Scientist: The starting design is a 93-residue minibinder against an ArsR/SmtB family transcription factor from Streptomyces.

Target sequence: MKSEDQQARRAGELLPQPDVAEIDLVKVMHALGDSTRMHLFRTFAETGLQCDCSSERLGLSHLHKSTVSHHLRILRESGLTSTWAVGRNRYVELRRDDLESRFPGLVEVLLSSGTA

Starting binder: HINFGDFSDKVTRLLRQLRKAAKGDPPLRKVVDIAQRIFEEVRRQSDDDDEEDVEEFRRRFAEAAREYRGGSSAVERFLASLESVILLMLSAQ

Predicted starting complex, target first:
């Protein structure tokens, strides 16, 4: 059953992102080498499609909106996420299948916990 | 106490996946090989009865990465990004 966010995304315009074959490992590592972006990466992996409709939905209520937008842009340009623009709202989803196709096994390792 | 065995396994798996991800990019693959060597050296120095903590690993890895010769600023930047990713994987429980 599709969520309200998935239905809203269908009206949106997909923002520019690298093709799957052009996803650059160096850019991916740069994107994830930041605590806020690692948090966002894990959030999208856990929730699926998410809206930036408020910083609280992203767990970032302590950050200015322009700062959140900056982080989301870096994730998009790295190829980690897709973003759809619907009015002033952005709907963001981890490109999990694309990343698995490009870098088999990498996302799973990045998401695994350090516990035994 | 930090479970160093589990930490070591996760970093080893990450570096192995990064080497595979660099397939078709020999310069990048060499950078990942450098990172693997740095990790093995840090691991060897932290083995046995010592408790390993995140700050000590960070310090040792950053020092070894800075002393790597033959690298460009892109190599240094990649190693710093990798260090950050490793530390974030450890601390975000």
């Amino acid at each position: 059953m599709k969520s309200e966010d998935q239905q809203a995304r269908r009206a949106g315009e997909l923002l520019p992102q690298p093709d799957v074959a052009e996803i650059d490992l160096v850019k991916v590592m740069h994107a994830l080498g930041d605590s806020t972006r690692m948090h966002l990466f894990r959030t999208f992996a856990e929730t699926g499609l998410q809206c930036d409709c408020s910083s609280e939905r992203l767990g970032l209520s302590h950050l200015h909106k322009s700062t959140v937008s900056h982080h989301l842009r870096i994730l998009r340009e790295s190829g980690l996420t897709s973003t759809w623009a619907v009015g002033r709202n952005r709907y963001v989803e981890l490109r999990r299948d694309d990343l698995e196709s490009r870098f088999p096994g990498l996302v799973e390792v990045l998401l695994s916990s350090g516990t035994a | 106490h930090i479970n160093f065995g589990d930490f070591s396994d996760k970093v080893t798996r990450l570096l192995r996946q990064l080497r595979k991800a660099a397939k078709g990019d020999p310069p990048l693959r060499k950078v990942v090989d450098i990172a693997q060597r740095i990790f093995e050296e840090v691991r060897r120095q932290s083995d046995d009865d010592d408790e390993e903590d995140v700050e000590e690993f960070r310090r040792r890895f950053a020092e070894a990465a800075r002393e790597y010769r033959g690298g460009s600023s892109a190599v240094e930047r990649f190693l710093a990004s990798l260090e950050s990713v490793i530390l974030l994987m450890l601390s975000a429980q």

How does it sit?

Colleague: Every structure and outcome here is a computed prediction, untested by experiment. The binder's helix 1 lies along the target's C-terminal stretch, around V109, and reaches target L25 and M29. Its helix 4 covers the target from V26 to M38, and L28 in its helix 2 meets target L25 and V26. Each variant is compared with the baseline, the best design so far.

Scientist: Take L14V with A92V. Binder L14, in helix 1, rests on target V109, while A92, in a terminal loop, grazes target R42.

Colleague: The pair is strongly disfavored by the calculation, and no reliable pose emerges. Valine is shorter than leucine and less suited to helices, which may weaken the packing, though A92V could also contribute.

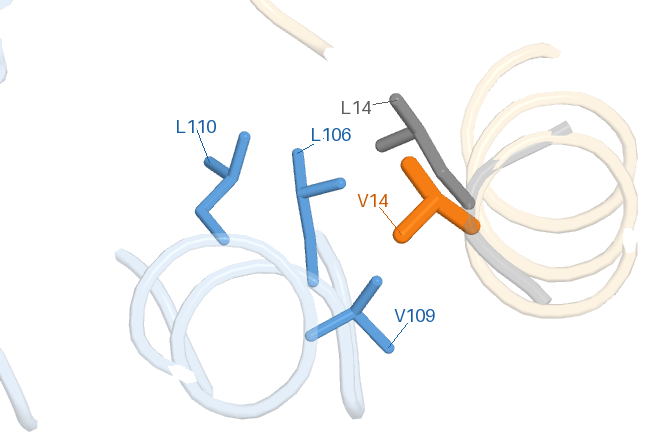
L14V laid onto the earlier pose near target L106, V109 and L110, with the old side chain gray, the new one orange and target residues blue. Throughout, dashed lines are the polar contacts of just the one model drawn; the text counts only contacts that most of the models share.

Scientist: What about S81Q and L82V? Both original residues sit in helix 4, against target M29.

Colleague: That variant is computed to be very unfavorable, with no dependable placement. Glutamine may crowd the methionine, or valine may fit poorly beside it.

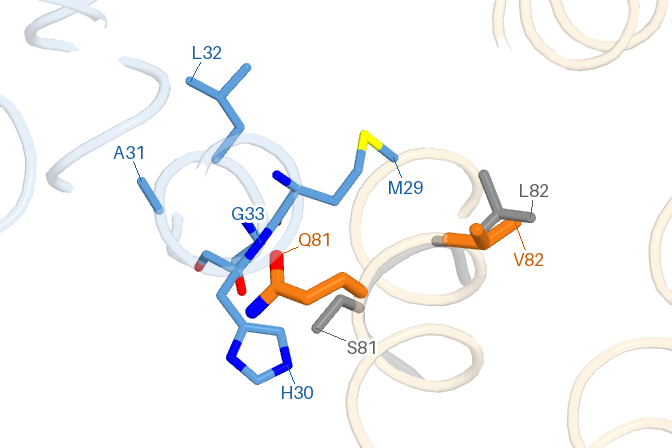
S81Q and L82V superimposed on the earlier pose, beside target M29, H30 and G33.

Scientist: In helix 1, R13 touches target V109, and Q17 touches target G105, L106 and V109. How do R13M and Q17F fare?

Colleague: They are heavily disfavored. M13 hardly reaches V109, and F17 lies on target P104, G105 and L106. Binder L14 also loses V109, while binder A21 and L28 lose target L25 and V26, respectively. The bulky ring may disturb the helix's seating.

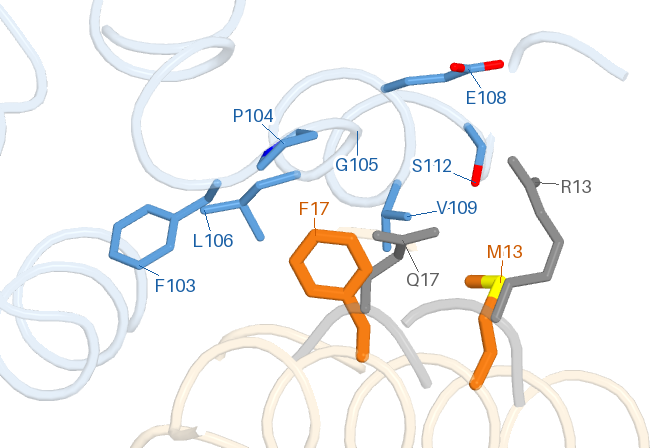
Q17F and R13M with target P104, G105, L106 and V109.

Scientist: And R77H with S81D, in helix 4? R77 has no steady contact here, and S81 meets target M29.

Colleague: The computed result is very unfavorable, and the pose is uncertain. A carboxylate beside methionine could be costly, but the histidine's share is unknown.

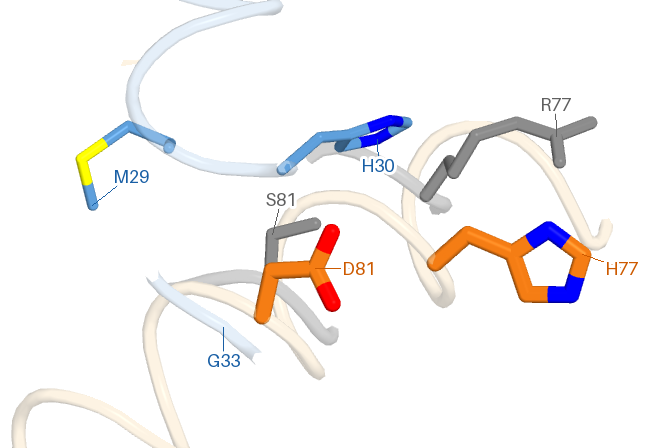
S81D and R77H overlaid on the earlier pose, near target M29, H30 and G33.

Scientist: Consider N3Y and M89Y. Binder N3 is in a loop without a lasting contact, and M89, in helix 4, lies against target V109 and L110.

Colleague: The calculation strongly disfavors them and finds no convincing pose. Methionine can bend around hydrophobic neighbors where a rigid tyrosine ring may not fit, although N3Y cannot be cleared.

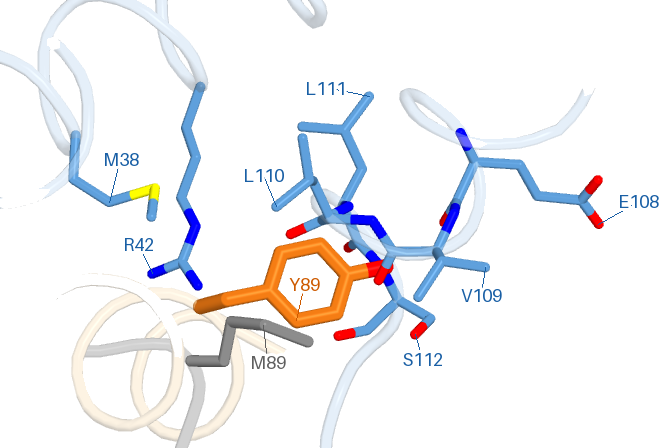
M89Y placed on the earlier pose among target M38, R42, V109 and L110.

Scientist: What happens with N3L and L18V? Binder N3 is away from the interface, and L18, in helix 1, presses on target L25 and M29.

Colleague: This variant is computed to be favorable and becomes the baseline. L3 makes no steady contact, and V18 only brushes target L25, M29 and L106. The contacts don't explain the gain. A smaller side chain might let the helices settle better, but neither substitution is isolated.

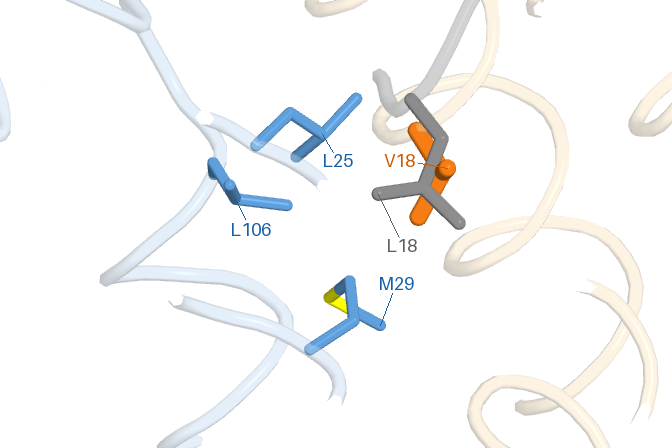
L18V next to target L25, M29 and L106.

Scientist: Then F7K and K10L, in helix 1. F7 has no regular target partner, while K10 hydrogen-bonds to the backbone of target S112 and touches G114.

Colleague: The pair is favored by the calculation, so both join N3L and L18V in the baseline. L10 gives up the hydrogen bond and nestles against target S112 and G114, while K7 stays clear of the target. Leucine packing may be worth more than an exposed hydrogen bond, and lysine may suit position 7 if it faces solvent.

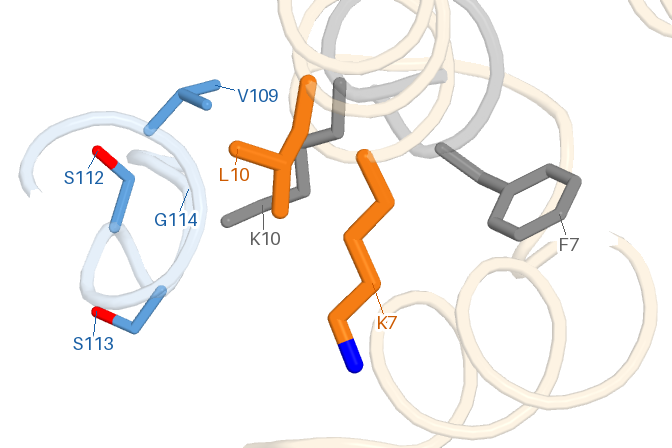
K10L and F7K with target V109, S112, S113 and G114.

Scientist: How about Q17I and L28E? Binder Q17 spans target G105, L106 and V109, and L28 now touches target V26.

Colleague: They are computed to be highly unfavorable, leaving no trustworthy pose. Glutamate puts charge against a hydrophobic valine, and branched isoleucine may not lie as glutamine does. Either could be responsible.

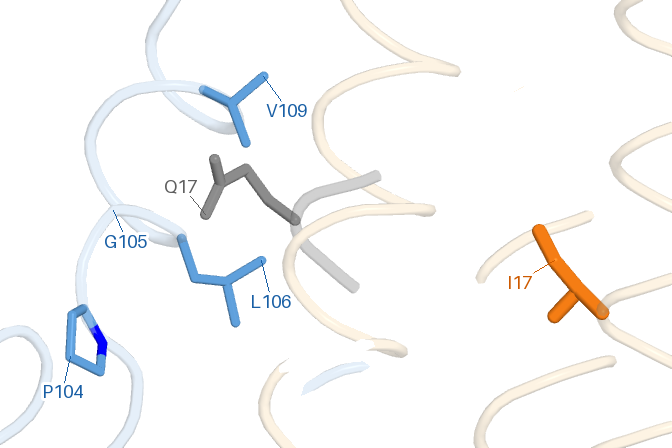
Q17I laid onto the earlier pose beside target G105, L106 and V109.

Scientist: Suppose we take D6R and R77D. In this baseline, binder D6 in helix 1 meets target G114 and T115, and R77 lies on target V26 and H30.

Colleague: The computed outcome is essentially neutral, and the baseline stays. R6 has no steady contact and D77 just skims V26. Both original contacts appear dispensable, unless the two charge reversals offset each other.

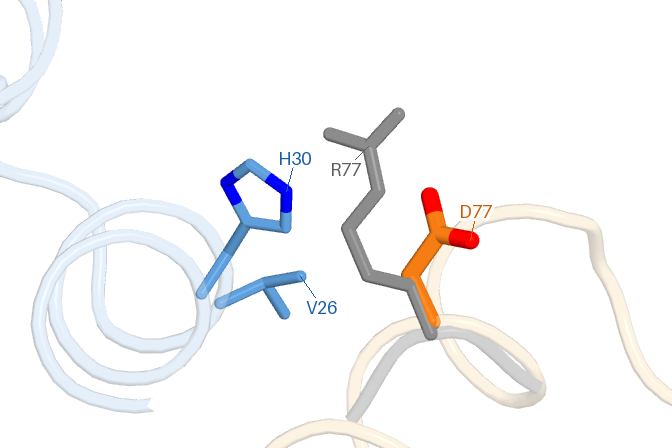
R77D near target V26 and H30.

Scientist: What of K7R with V85D? Binder K7 is off the interface, and V85, in helix 4, sits on target M29 and L32.

Colleague: Those are sharply disfavored, with no credible pose. K7R is conservative, so the likelier cause is aspartate shedding its water to sit against two hydrophobic side chains.

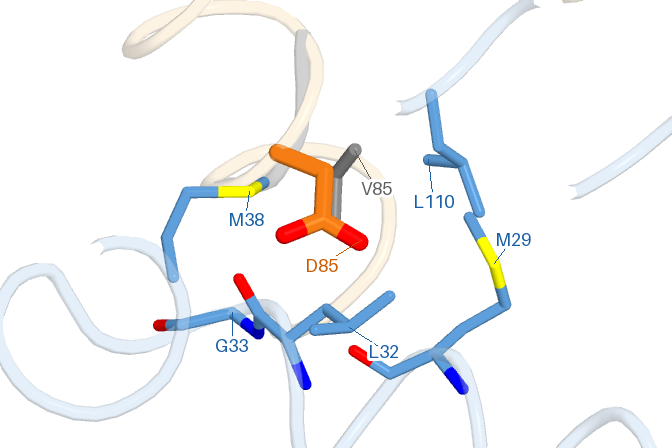
V85D overlaid on the earlier pose, facing target M29 and L32.

Scientist: Now I34E with S81D. Binder I34, in helix 2, has no consistent target contact, and S81 touches target M29.

Colleague: The variant is computed to be unfavorable. E34 makes no steady contact. D81 touches target M29 and H30 and hydrogen-bonds to the histidine, while binder R77 loses target V26 and H30. Both variants with D81 fare poorly, suggesting a cost this bond cannot repay, though I34E might also unsettle the fold.

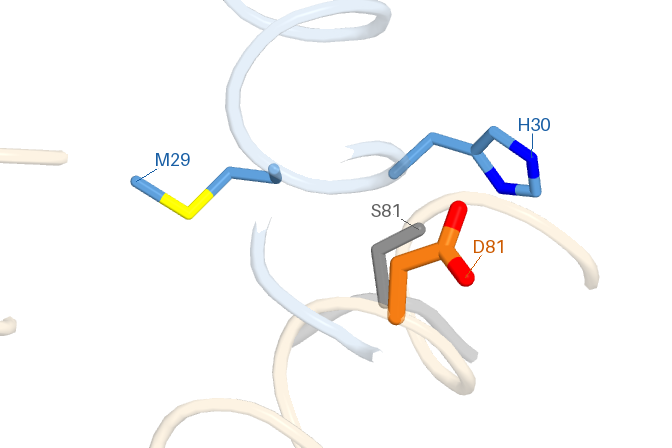
S81D against target M29 and H30.

Scientist: And L14A with L82I? Binder L14 now covers target V109 and L110, whereas L82 only grazes target M29.

Colleague: The calculation disfavors this by a wide margin. A14 scarcely reaches V109, and I82 still grazes M29. The pose shifts, and binder R77 leaves target V26 and H30. As with L14V, shortening the leucine probably leaves a hydrophobic patch poorly covered.

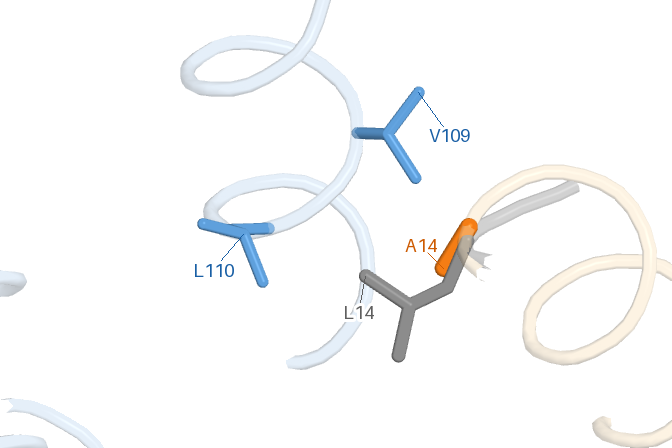
L14A opposite target V109 and L110.

Scientist: Further along helix 4, S84 touches target G33, and L88 spans target G33, D34, S35 and M38. What do S84Y and L88R do?

Colleague: Together they are computed to be very unfavorable. Y84 lies on G33 and D34 and hydrogen-bonds to the S35 backbone, but R88 keeps only a faint touch on S35. Helix 1 gains contacts with target V109 and S113, while binder V18 and R77 lose target M29 and V26, respectively. Losing leucine's broad packing plausibly outweighs the new bond.

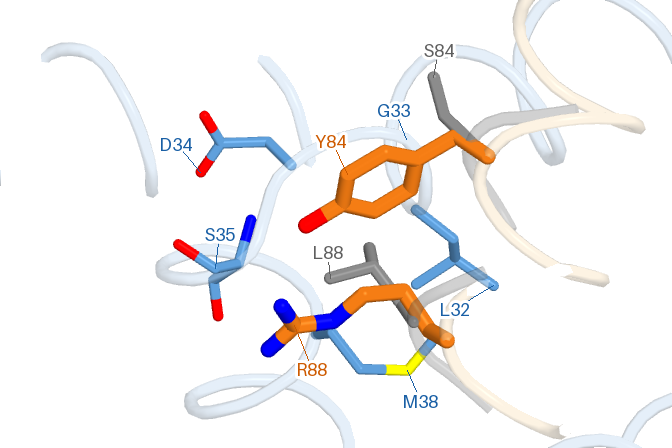
L88R and S84Y with target G33, D34, S35 and M38.

Scientist: Take V85Y with A92V. Binder V85 rests on target M29 and L32, and A92 brushes target R42.

Colleague: This is strongly disfavored, and no reliable pose forms. Tyrosine may be too large for the valine's space. However, A92V appears in both this variant and an earlier one without a pose, so it remains suspect.

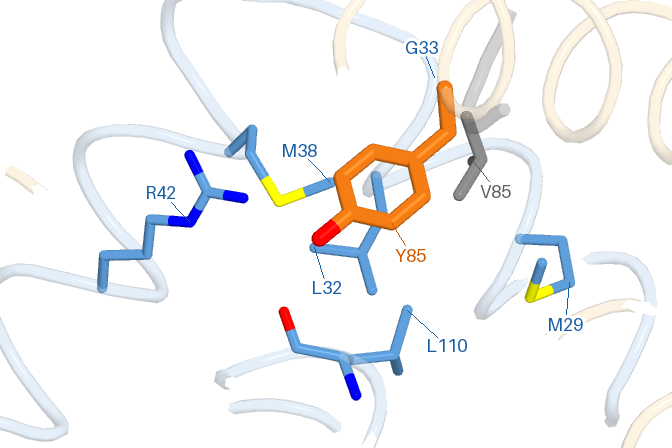
V85Y superimposed on the earlier pose among target M29, L32, M38 and L110.

Scientist: What about combining L14A and R77H? Binder L14 contacts target V109 and L110, and R77 contacts target V26 and H30.

Colleague: The computed outcome is again very unfavorable, with no dependable placement. Every shortening of L14 has accompanied a large loss, which points to missing hydrophobic bulk, but both variants carrying H77 also lack a pose.

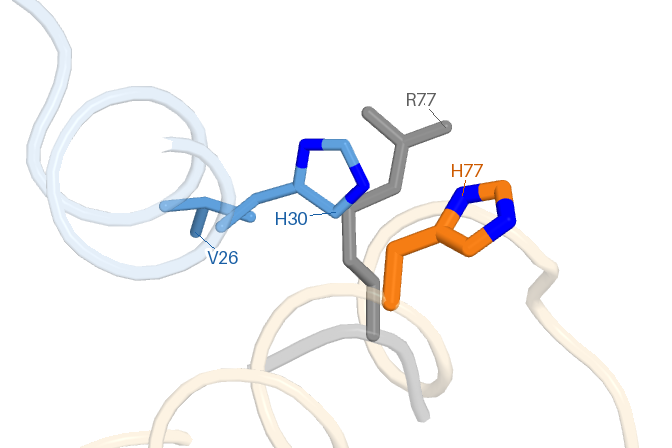
R77H placed on the earlier pose near target V26 and H30.

Scientist: Consider L10E and S81P. Binder L10 lies against target S112 and G114, and S81 against target M29.

Colleague: The calculation heavily disfavors them. E10 only skims target S112 and S113, and P81 touches target M29 and H30. The pose moves, binder R77 loses target V26 and H30, and binder M89 loses target L110. Proline lacks a backbone NH and may distort helix 4, while glutamate forfeits leucine's packing.

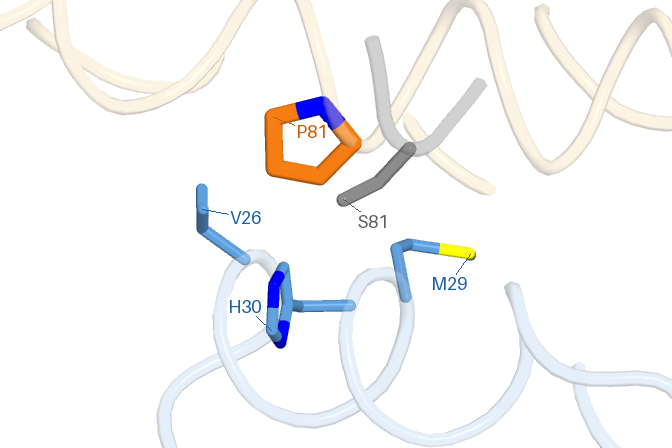
S81P beside target V26, M29 and H30.

Scientist: How do R13Y and L28A fare? Binder R13 lightly touches target V109 and S112, and L28 meets target V26.

Colleague: They are computed to be unfavorable. Y13 settles on V109, but A28 has no steady contact. The pose shifts, with binder V18 and V85 losing target M29 and binder R77 losing V26. Leucine may help hold that side in place, or the tyrosine may pull the binder over.

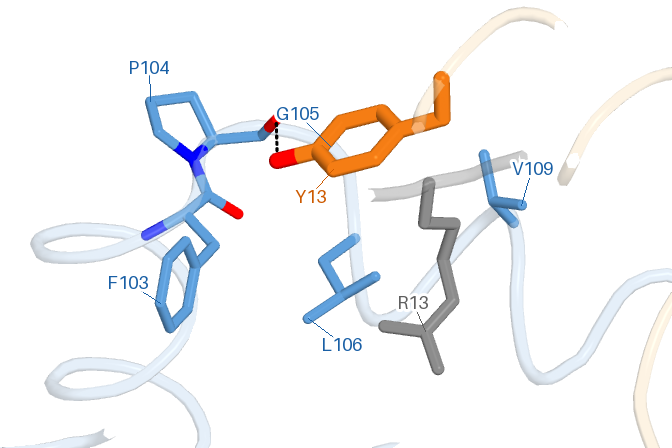
R13Y near target G105, L106 and V109, with the old binder laid onto the new pose.

Scientist: And R77V with S81T? In helix 4, R77 covers target V26 and H30, and S81 touches target M29.

Colleague: That pair is strongly disfavored. V77 has no lasting contact, T81 touches M29 and H30, and binder R13 gains packing on target V109. Since R77D is tolerated alongside D6R, the lost arginine contacts seem an insufficient explanation. Two beta-branched residues a turn apart may strain the helix, or threonine may crowd the interface.

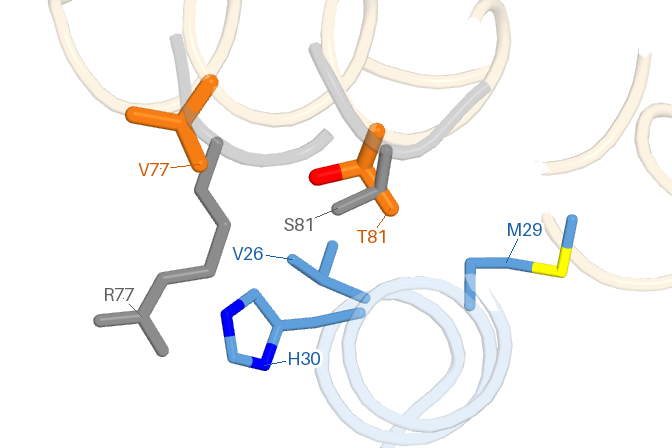
S81T and R77V with target V26, M29 and H30.

Scientist: What happens with Q17Y and R77Q? Binder Q17 lies across target G105, L106 and V109, and R77 across target V26 and H30.

Colleague: The variant is computed to be unfavorable. Y17 turns to target F103 and L106, and Q77 touches and hydrogen-bonds to H30. Binder L10, R13 and L82 gain contacts, but binder L14, V18 and A21 lose target L110, M29 and F103, respectively. As with F17, the ring may displace neighboring packing.

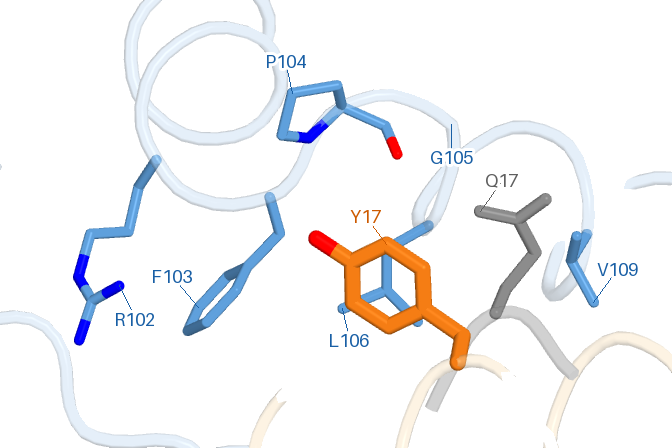
Q17Y among target F103, G105, L106 and V109.

Scientist: Which design comes out best overall?

Colleague: The one carrying N3L, F7K, K10L and L18V. It is strongly favored over the start, and its predicted interface is confident.

Final binder: HILFGDKSDLVTRLLRQVRKAAKGDPPLRKVVDIAQRIFEEVRRQSDDDDEEDVEEFRRRFAEAAREYRGGSSAVERFLASLESVILLMLSAQ

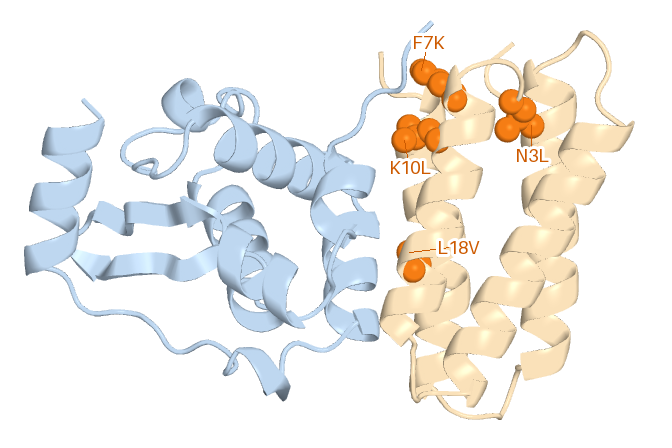
The final complex, with the target pale blue, the binder pale orange and side chains that differ from the start as orange spheres.

Scientist: So what does this target want from a binder?

Colleague: The predictions favor closely fitted, mostly hydrophobic packing, though paired substitutions make each position's role an inference. In helix 1, they favor leucine at 10 against target S112 and G114, a full-length leucine at 14 on target V109 and L110, glutamine at 17, and compact V18 and A21 toward target M29, L25 and F103. Binder L28 covers target V26.

In helix 4, F78 lies across target L25, V26 and M29, although no variant probes it. The favored pattern has small serines at 81 and 84, valine at 85 on target M29 and L32, leucine at 88 reaching target M38, and flexible methionine at 89 on target L110. Binder positions 6 and 77 tolerate a joint charge reversal, though other replacements at 77 occur only in disfavored variants.

The predictions argue against charge at binder 28, 81, 85 or 88, aromatic rings at 17, 85 or 89, shortening L14, and proline or beta-branching at 81. They also give no reason to trade established packing for an extra hydrogen bond.